# Reshaping a nanobody's interface with ZapA

The target is the cell division protein ZapA from Runella.

Target sequence: MESKKRRPPINITIGNKSFELRTSSEFEEELIRKAAKLVTEQIEYRMTNKKGEVNLEEILSMVCLDATVARLKGDYDLRILKEDVFKNLDTIQNNFQSTT

Starting nanobody (VHH, 125 residues): QVQLVESGGGLVQAGGSLRLSCAASGFTDGIYVMAWFRRAPGKEREFVAAIRWRSGETYYADSVKGRFTISRDHAKNTVSLQMNSLRPEDTAVYYCAASFFALILVNDPDEYQYWGQGTRVTVSA

This is the structural model for those sequences.
């Protein structure tokens, strides 16, 4: 049975900006809060440790690039794990066939 | 906030071995790379070894390759440095470092946001 109540919105802060968001689950809310914290920490680190004159737009571009690299590495790692699982299942199947 | 605590330093004779350990605590979800750096008296921090947390890919400074091994334990949130065939020039304070950058020059200390207080390693002749 579908829920008739919508989840209340959450407020999150990224850098010095606040956002009101609606979420579909407690897991999504937790993930958003963790992501906002990580993005804020990276923005603050890059602002404090910048070399020369670097504006906020350039810093945000680097934060986005880094997050996208992390996502693509995660996709790759998942693909490799799936391939390893399939290889192990084949080995187990072959071993059972060999022992009969 | 991530806290890093090193252990395992000490005095050892040349040719001997030591194992350093570093435990990470706090908000560790964002850590992508952990590394060891060292500082000898009067010198700048020198890269020793790094490991990508999820993949396990490792990197070593040329001066320690073949003698040192970095490893990780996901369950304990620890990284270790096995140091074999120690030489007097390995004498230094060894620092554990962590980065939340996925796109990183692993040998550049400016790429690491979190640092331990260090553990001293002394290798006598």
């Amino acid at each position: 049975m579908e829920s008739k109540k919508r989840r209340p919105p959450i407020n999150i802060t990224i850098g010095n900006k606040s956002f009101e968001l609606r979420t579909s689950s407690e897991f999504e809310e937790e993930l958003i809060r963790k992501a906002a914290k990580l993005v804020t920490e990276q923005i603050e680190y890059r602002m404090t440790n910048k070399k020369g004159e670097v504006n906020l737009e350039e810093i945000l571009s680097m934060v986005c690039l880094d997050a996208t690299v992390a996502r693509l590495k995660g996709d790759y790692d998942l693909r490799i794990l799936k391939e390893d699982v399939f290889k192990n299942l084949d080995t187990i199947q072959n071993n059972f066939q060999s022992t009969t | 906030q991530v806290q890093l605590v090193e252990s395992g330093g000490g005095l050892v004779q040349a040719g001997g071995s030591l194992r350093l350990s570093c435990a990470a605590s706090g908000f560790t979800d964002g850590i992508y790379v952990m590394a060891w750096f060292r500082r000898a008296p009067g010198k700048e921090r020198e890269f020793v070894a790094a490991i990508r947390w999820r993949s396990g890919e490792t990197y070593y400074a040329d001066s320690v390759k073949g003698r040192f091994t970095i490893s990780r334990d996901h369950a304990k949130n620890t990284v270790s440095l096995q140091m074999n065939s120690l030489r007097p020039e390995d004498t230094a304070v060894y620092y554990c470092a962590a980065s939340f950058f996925a796109l990183i020059l692993v040998n550049d200390p400016d790429e690491y946001q979190y640092w331990g207080q260090g553990t001293r390693v002394t290798v006598s002749a």

Every structure and binding outcome here is computed, and none is measured. Residues are numbered sequentially along each chain, rather than by an antibody scheme.

The nanobody sits on a mostly helical surface. In CDR1, F27 rests against ZapA's K34, K37 and L38, D29 forms a salt bridge with ZapA's K34, and Y32 meets ZapA's A70. CDR2 places R52 near the similarly charged K73 of the target.

In CDR3, F100 and F101 together cover ZapA's E41, Q42, Y45 and R46, while the backbones of A102 and L103 hydrogen-bond to ZapA's D66. The binder's D110 and Q113 also reach Y45, and D110 pairs with the target's K51.

Each step makes one or more swaps in the template, the best design so far, and is judged against it.

## Step 1: L103K

L103K is predicted to impair binding. The backbone hydrogen bond to ZapA's D66 survives, but packing against ZapA's L65 disappears. A charged lysine probably suits this nonpolar spot less well than leucine, even with an acid nearby. The template stays.

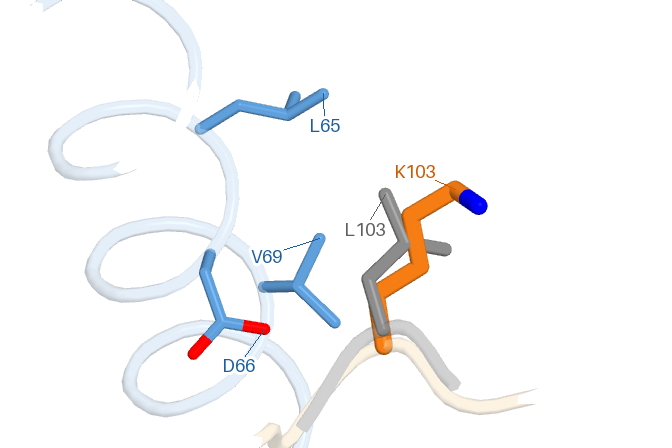
L103K, with the old side chain in gray, the new one in orange, and ZapA's L65, D66 and V69 in blue. Here and below, any dashes link polar atoms that lie close in one sampled model; a bond that most other predictions lack is treated as absent in the text.

## Step 2: L103I

With L103I, the modelled interface improves. Isoleucine keeps leucine's backbone bond and its contact with ZapA's L65, and adds packing against ZapA's D66 and V69. The two side chains are isomers, so the gain likely comes from shape: isoleucine branches closer to the backbone. L103I enters the template.

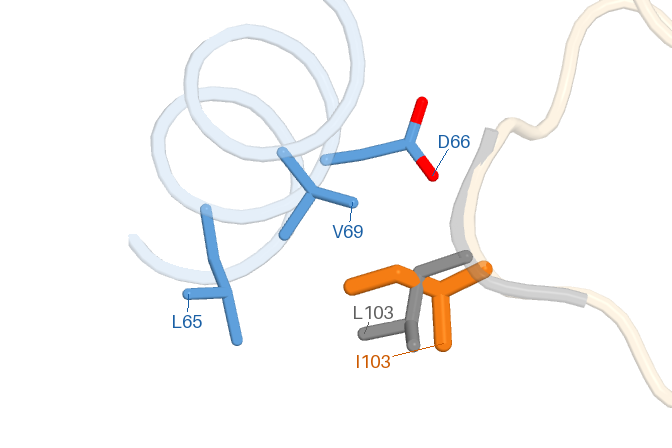
L103I beside ZapA's L65, D66 and V69.

## Step 3: D110I

D110I leaves predicted binding about the same. The backbone bond to ZapA's Y45 persists and isoleucine reaches ZapA's N49, but the binder's F100 stops packing against Y45. Gain and loss may cancel, and the template keeps D110.

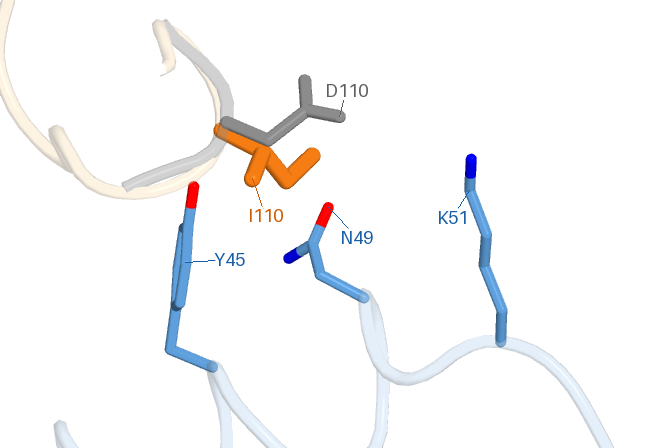
D110I with ZapA's Y45, N49 and K51.

## Step 4: F100P

The modelled interface deteriorates sharply with F100P. Phenylalanine lies across ZapA's E41, Q42 and Y45, whereas proline only grazes Q42 and D66. Proline offers less surface and constrains the backbone, and either could matter. A new backbone bond from the binder's Y112 to Y45 does not compensate, so the swap is dropped.

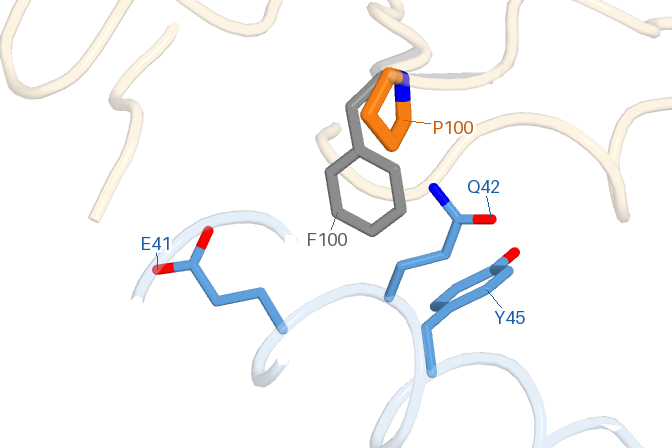
F100P next to ZapA's E41, Q42 and Y45.

## Step 5: Y32L + A102K + I103N

Y32L + A102K + I103N is predicted to impair binding severely and is discarded. In the template, these positions cover ZapA's L65, D66, V69 and A70. The variant cannot be placed reliably, so its contacts are unknown. Putting charged and polar groups on a largely nonpolar patch is a plausible cause, but no single swap can be blamed.

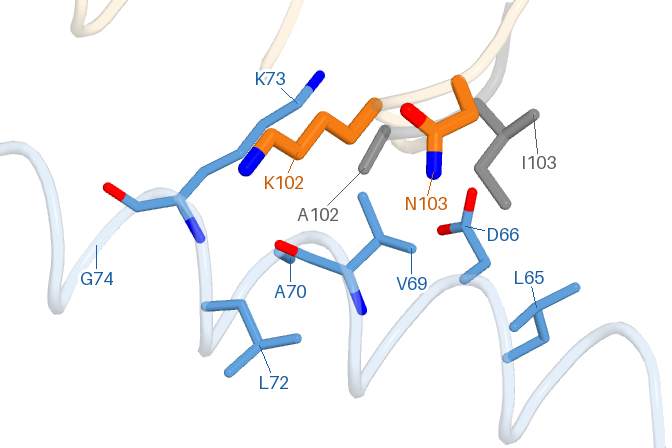
I103N and A102K, laid onto the template's pose, near ZapA's L65, D66, V69, A70 and K73.

## Step 6: A102F

A102F is predicted to improve binding. Alanine packs only against ZapA's A70, while the ring spreads over V69, A70 and K73, probably filling available space. The backbone bond to ZapA's D66 remains, though the one to K73 goes. The binder's R52 also no longer sits close to K73, which may ease repulsion. A102F is carried forward.

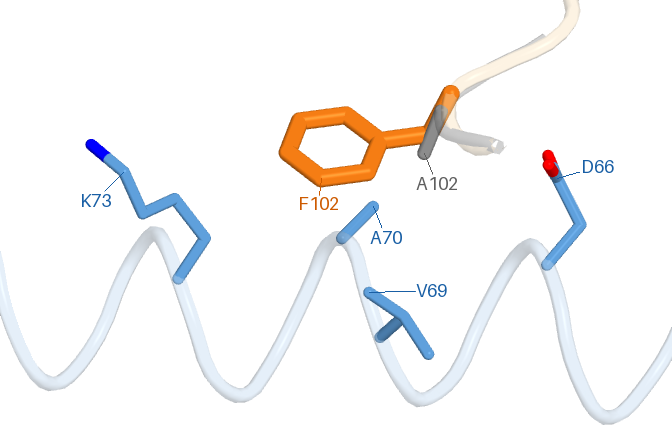
A102F with ZapA's D66, V69, A70 and K73.

## Step 7: Q113Y

With Q113Y, the modelled interface deteriorates. Glutamine and tyrosine both rest against ZapA's Y45, so the contacts do not explain the decline. The template is unchanged.

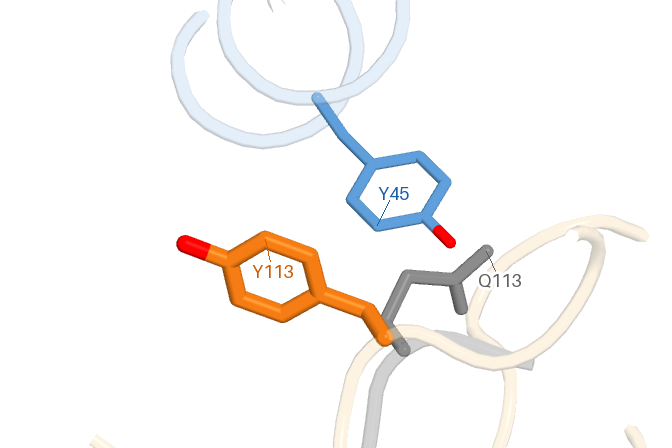
Q113Y beside ZapA's Y45.

## Step 8: G30Y + F100L + Q113W

The combination G30Y + F100L + Q113W is predicted to impair binding. Y30 gains packing against ZapA's L38, and W113 extends from ZapA's Y45 to E41 and Q42. However, L100 makes only glancing contacts where phenylalanine was well seated, and the binder's F27 and D29 stop packing against ZapA's K34. The losses seem to outweigh the gains, and none of the swaps is kept.

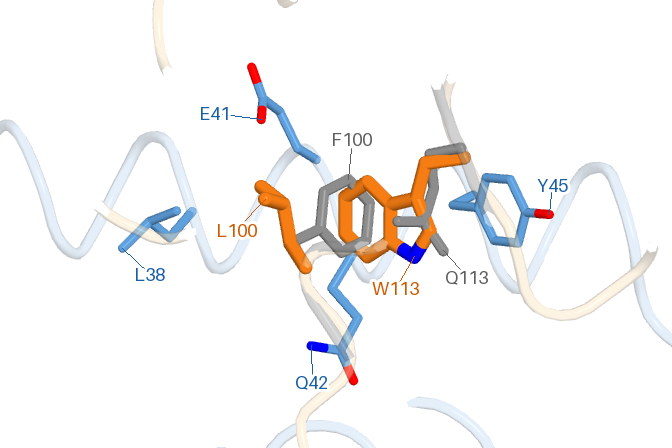
F100L and Q113W among ZapA's L38, E41, Q42 and Y45.

## Step 9: F27Y + F100M + Y114W

Predicted binding hardly moves with F27Y + F100M + Y114W. Y27 trades packing against ZapA's K34 for a hydrogen bond to its backbone. M100 covers the same residues as phenylalanine and adds a backbone bond to ZapA's Q42, while W114 finds no lasting contact. The binder also loses D29's packing against K34 and D110's bond to ZapA's Y45. These changes may balance, and the template stands.

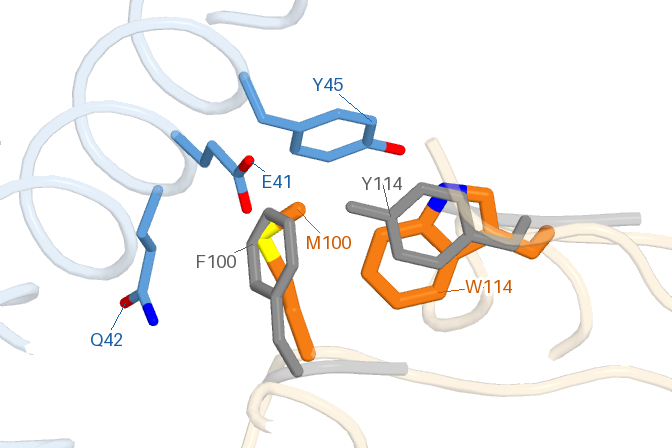
F100M and Y114W with ZapA's E41, Q42 and Y45.

## Step 10: F101N

F101N is predicted to impair binding greatly. The ring lies against ZapA's Q42, Y45 and R46, which the small, polar asparagine merely brushes. Long polar side chains such as glutamine and arginine have hydrocarbon stems, and covering them along with Y45 appears important. The binder's F100 picks up contacts with ZapA's L38 and Q42 without rescuing the design, so F101 stays.

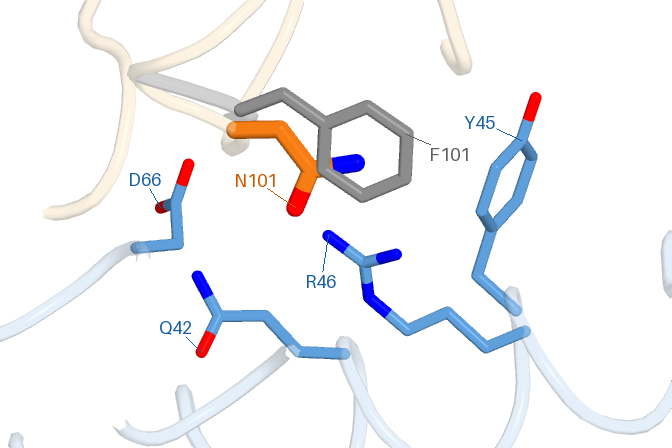
F101N near ZapA's Q42, Y45, R46 and D66.

## Step 11: Y32L + I103M + Y114W

The modelled interface holds level with Y32L + I103M + Y114W. L32 largely withdraws from ZapA's A70, and W114 has no stable partner. M103 still covers ZapA's L65 and V69 and keeps its backbone bond. Among other shifts, the binder's R54 bonds to the backbone of A70.

The template stays. Because Y32L is tolerated here, the swaps at 102 and 103 become the likelier causes of the step 5 result.

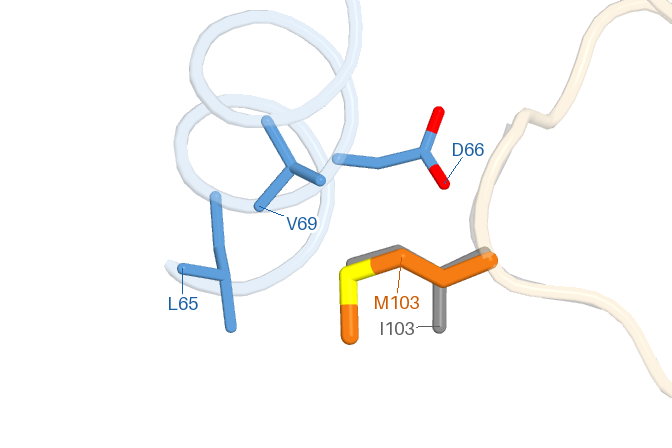
I103M beside ZapA's L65, D66 and V69.

## Step 12: F100M

On its own, F100M makes little difference to predicted binding. Methionine keeps ZapA's E41 and Q42 covered but loses Y45, as does the binder's D110. A long, flexible side chain seems an adequate substitute for the ring, though it earns no place in the template.

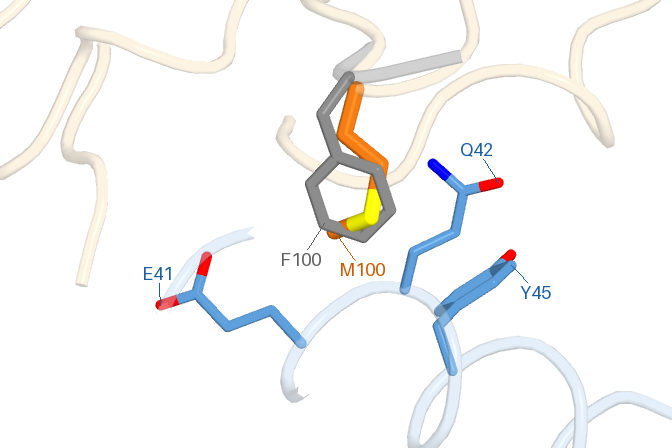
F100M with ZapA's E41, Q42 and Y45.

## Step 13: Y32F + F100R + Q113Y

With Y32F + F100R + Q113Y, the modelled interface improves, and all three swaps join the template. F32 meets ZapA's A70 as tyrosine did. R100 lies along ZapA's L38 and E41 and forms a salt bridge with E41, giving up Q42 and Y45. The binder's Y113 now covers E41, Q42 and Y45 and hydrogen-bonds to Q42.

Q113Y alone was unfavorable, so context matters. Arginine may free the space that tyrosine needs, although the contributions cannot be separated here.

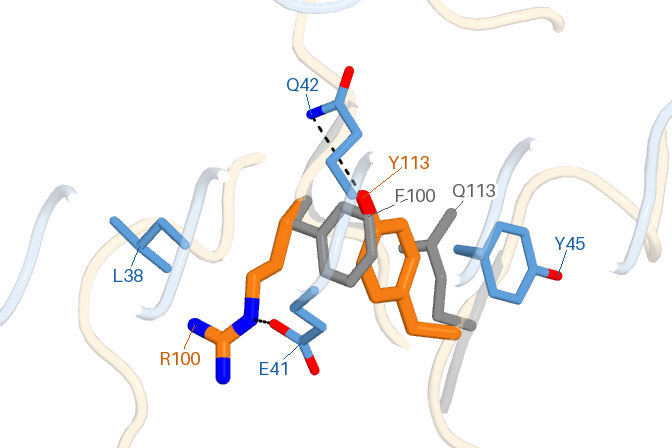
F100R and Q113Y among ZapA's L38, E41, Q42 and Y45.

## Step 14: R52Y

R52Y is predicted to be roughly neutral. Neither side chain keeps up a contact with ZapA, which probably explains the indifference. The template retains R52.

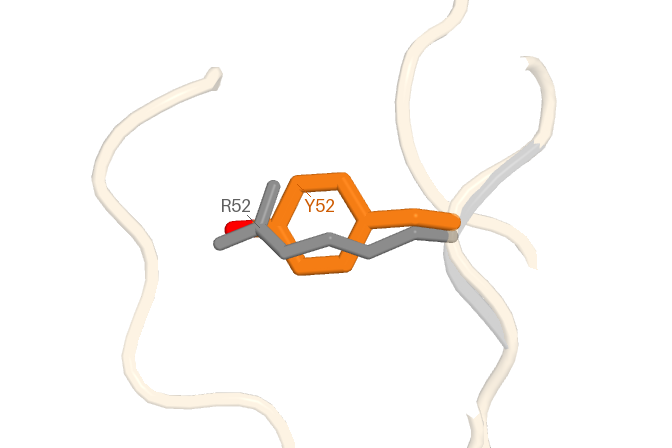
R52Y, with no ZapA residue near enough to be drawn.

## Step 15: F32R + F102V + Y113Q

The modelled interface deteriorates under F32R + F102V + Y113Q. R32 only skims ZapA's A70. Q113 retains ZapA's Y45 but loses E41 and Q42, including the hydrogen bond. V102 touches the same residues as phenylalanine, though with a smaller surface.

The binder's R52 also returns to the vicinity of ZapA's K73, while its R54 gains a salt bridge with ZapA's D77. Any of the swaps could contribute to the decline, and all are dropped.

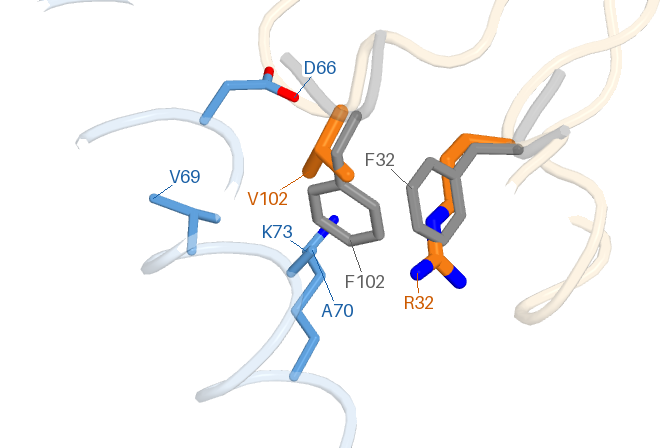
F102V and F32R near ZapA's D66, V69, A70 and K73.

## Step 16: Y114F

Predicted binding is essentially unchanged by Y114F. Removing the hydroxyl costs a hydrogen bond to ZapA's E41, which suggests that this bond adds little, perhaps because water can replace it. Y114 stays.

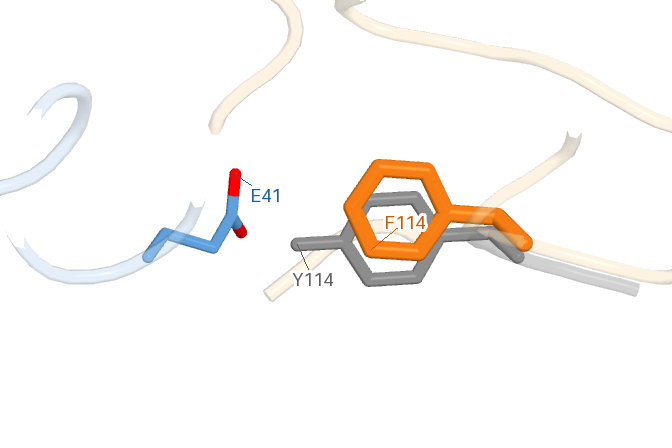
Y114F beside ZapA's E41.

## Step 17: L105R

L105R leaves the modelled interface about as good as before. Leucine has no persistent target contact, and arginine brings a positive charge near ZapA's K51. Both long side chains may be mobile enough to soften the repulsion. The swap is not adopted.

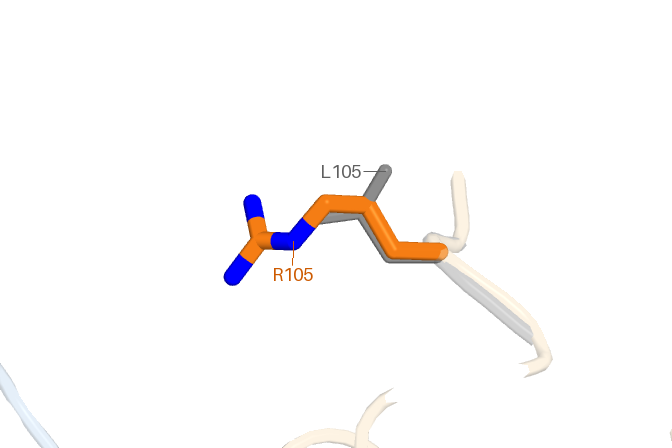
L105R, with no ZapA residue within drawing range.

## Step 18: Y113F

Y113F has no clear effect on predicted binding. Phenylalanine loses the hydrogen bond to ZapA's Q42 but still covers E41, Q42 and Y45, so the ring appears to matter more than the hydroxyl. The template keeps Y113.

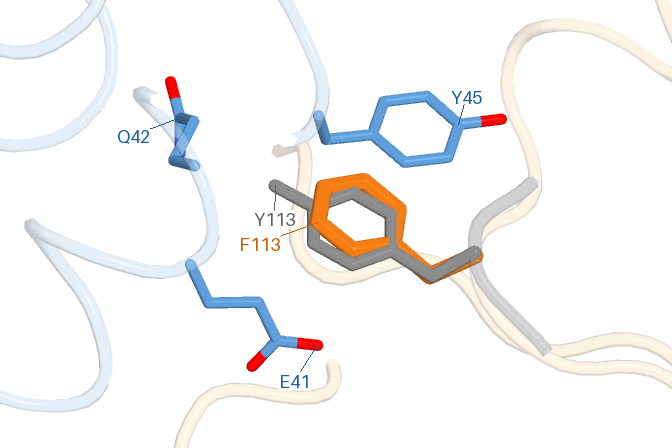
Y113F with ZapA's E41, Q42 and Y45.

## The resulting design: Y32F + F100R + A102F + L103I + Q113Y

The best design is the template from step 13, which includes the swaps from steps 2 and 6. It is predicted to bind far better than the starting nanobody, and its interface is modelled with confidence.

Final sequence: QVQLVESGGGLVQAGGSLRLSCAASGFTDGIFVMAWFRRAPGKEREFVAAIRWRSGETYYADSVKGRFTISRDHAKNTVSLQMNSLRPEDTAVYYCAASRFFIILVNDPDEYYYWGQGTRVTVSA

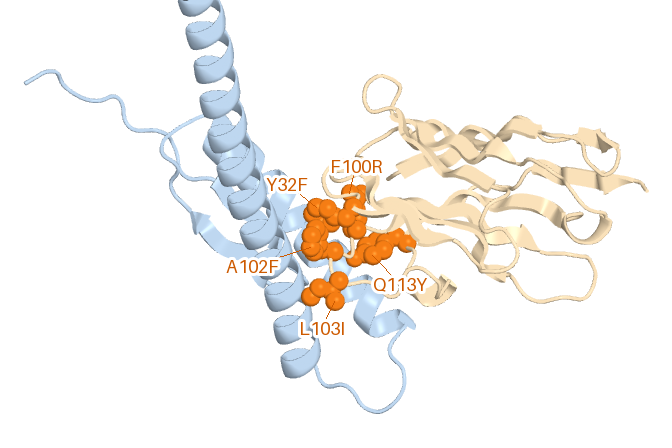
The whole final complex, with ZapA in pale blue, the nanobody in pale orange, and the side chains that differ from the start as orange spheres.

## What ZapA wants from a binder

The predictions favor a hydrophobic run in CDR3: F101 against ZapA's Q42, Y45 and R46, F102 over its V69, A70 and K73, and I103 against its L65 and V69. Backbone bonds from binder positions 102 and 103 to ZapA's D66 accompany this packing. In CDR1, F27 and D29 keep their starting contacts around ZapA's K34, and position 32 tolerates some variation.

Around ZapA's E41 and Q42, the favored arrangement is arginine at binder position 100 together with tyrosine or phenylalanine at 113, seen only alongside F32. With glutamine at 113, phenylalanine and methionine serve about equally at 100. The hydroxyls at 113 and 114 seem dispensable, and the swaps tried at 52, 105 and 110 change little.

The predictions disfavor proline at 100, a small polar residue at 101, lysine at 103, and tyrosine at 113 while F100 remains. Leucine at 100, lysine at 102 and asparagine at 103 are also suspect, although each was tried only in combination.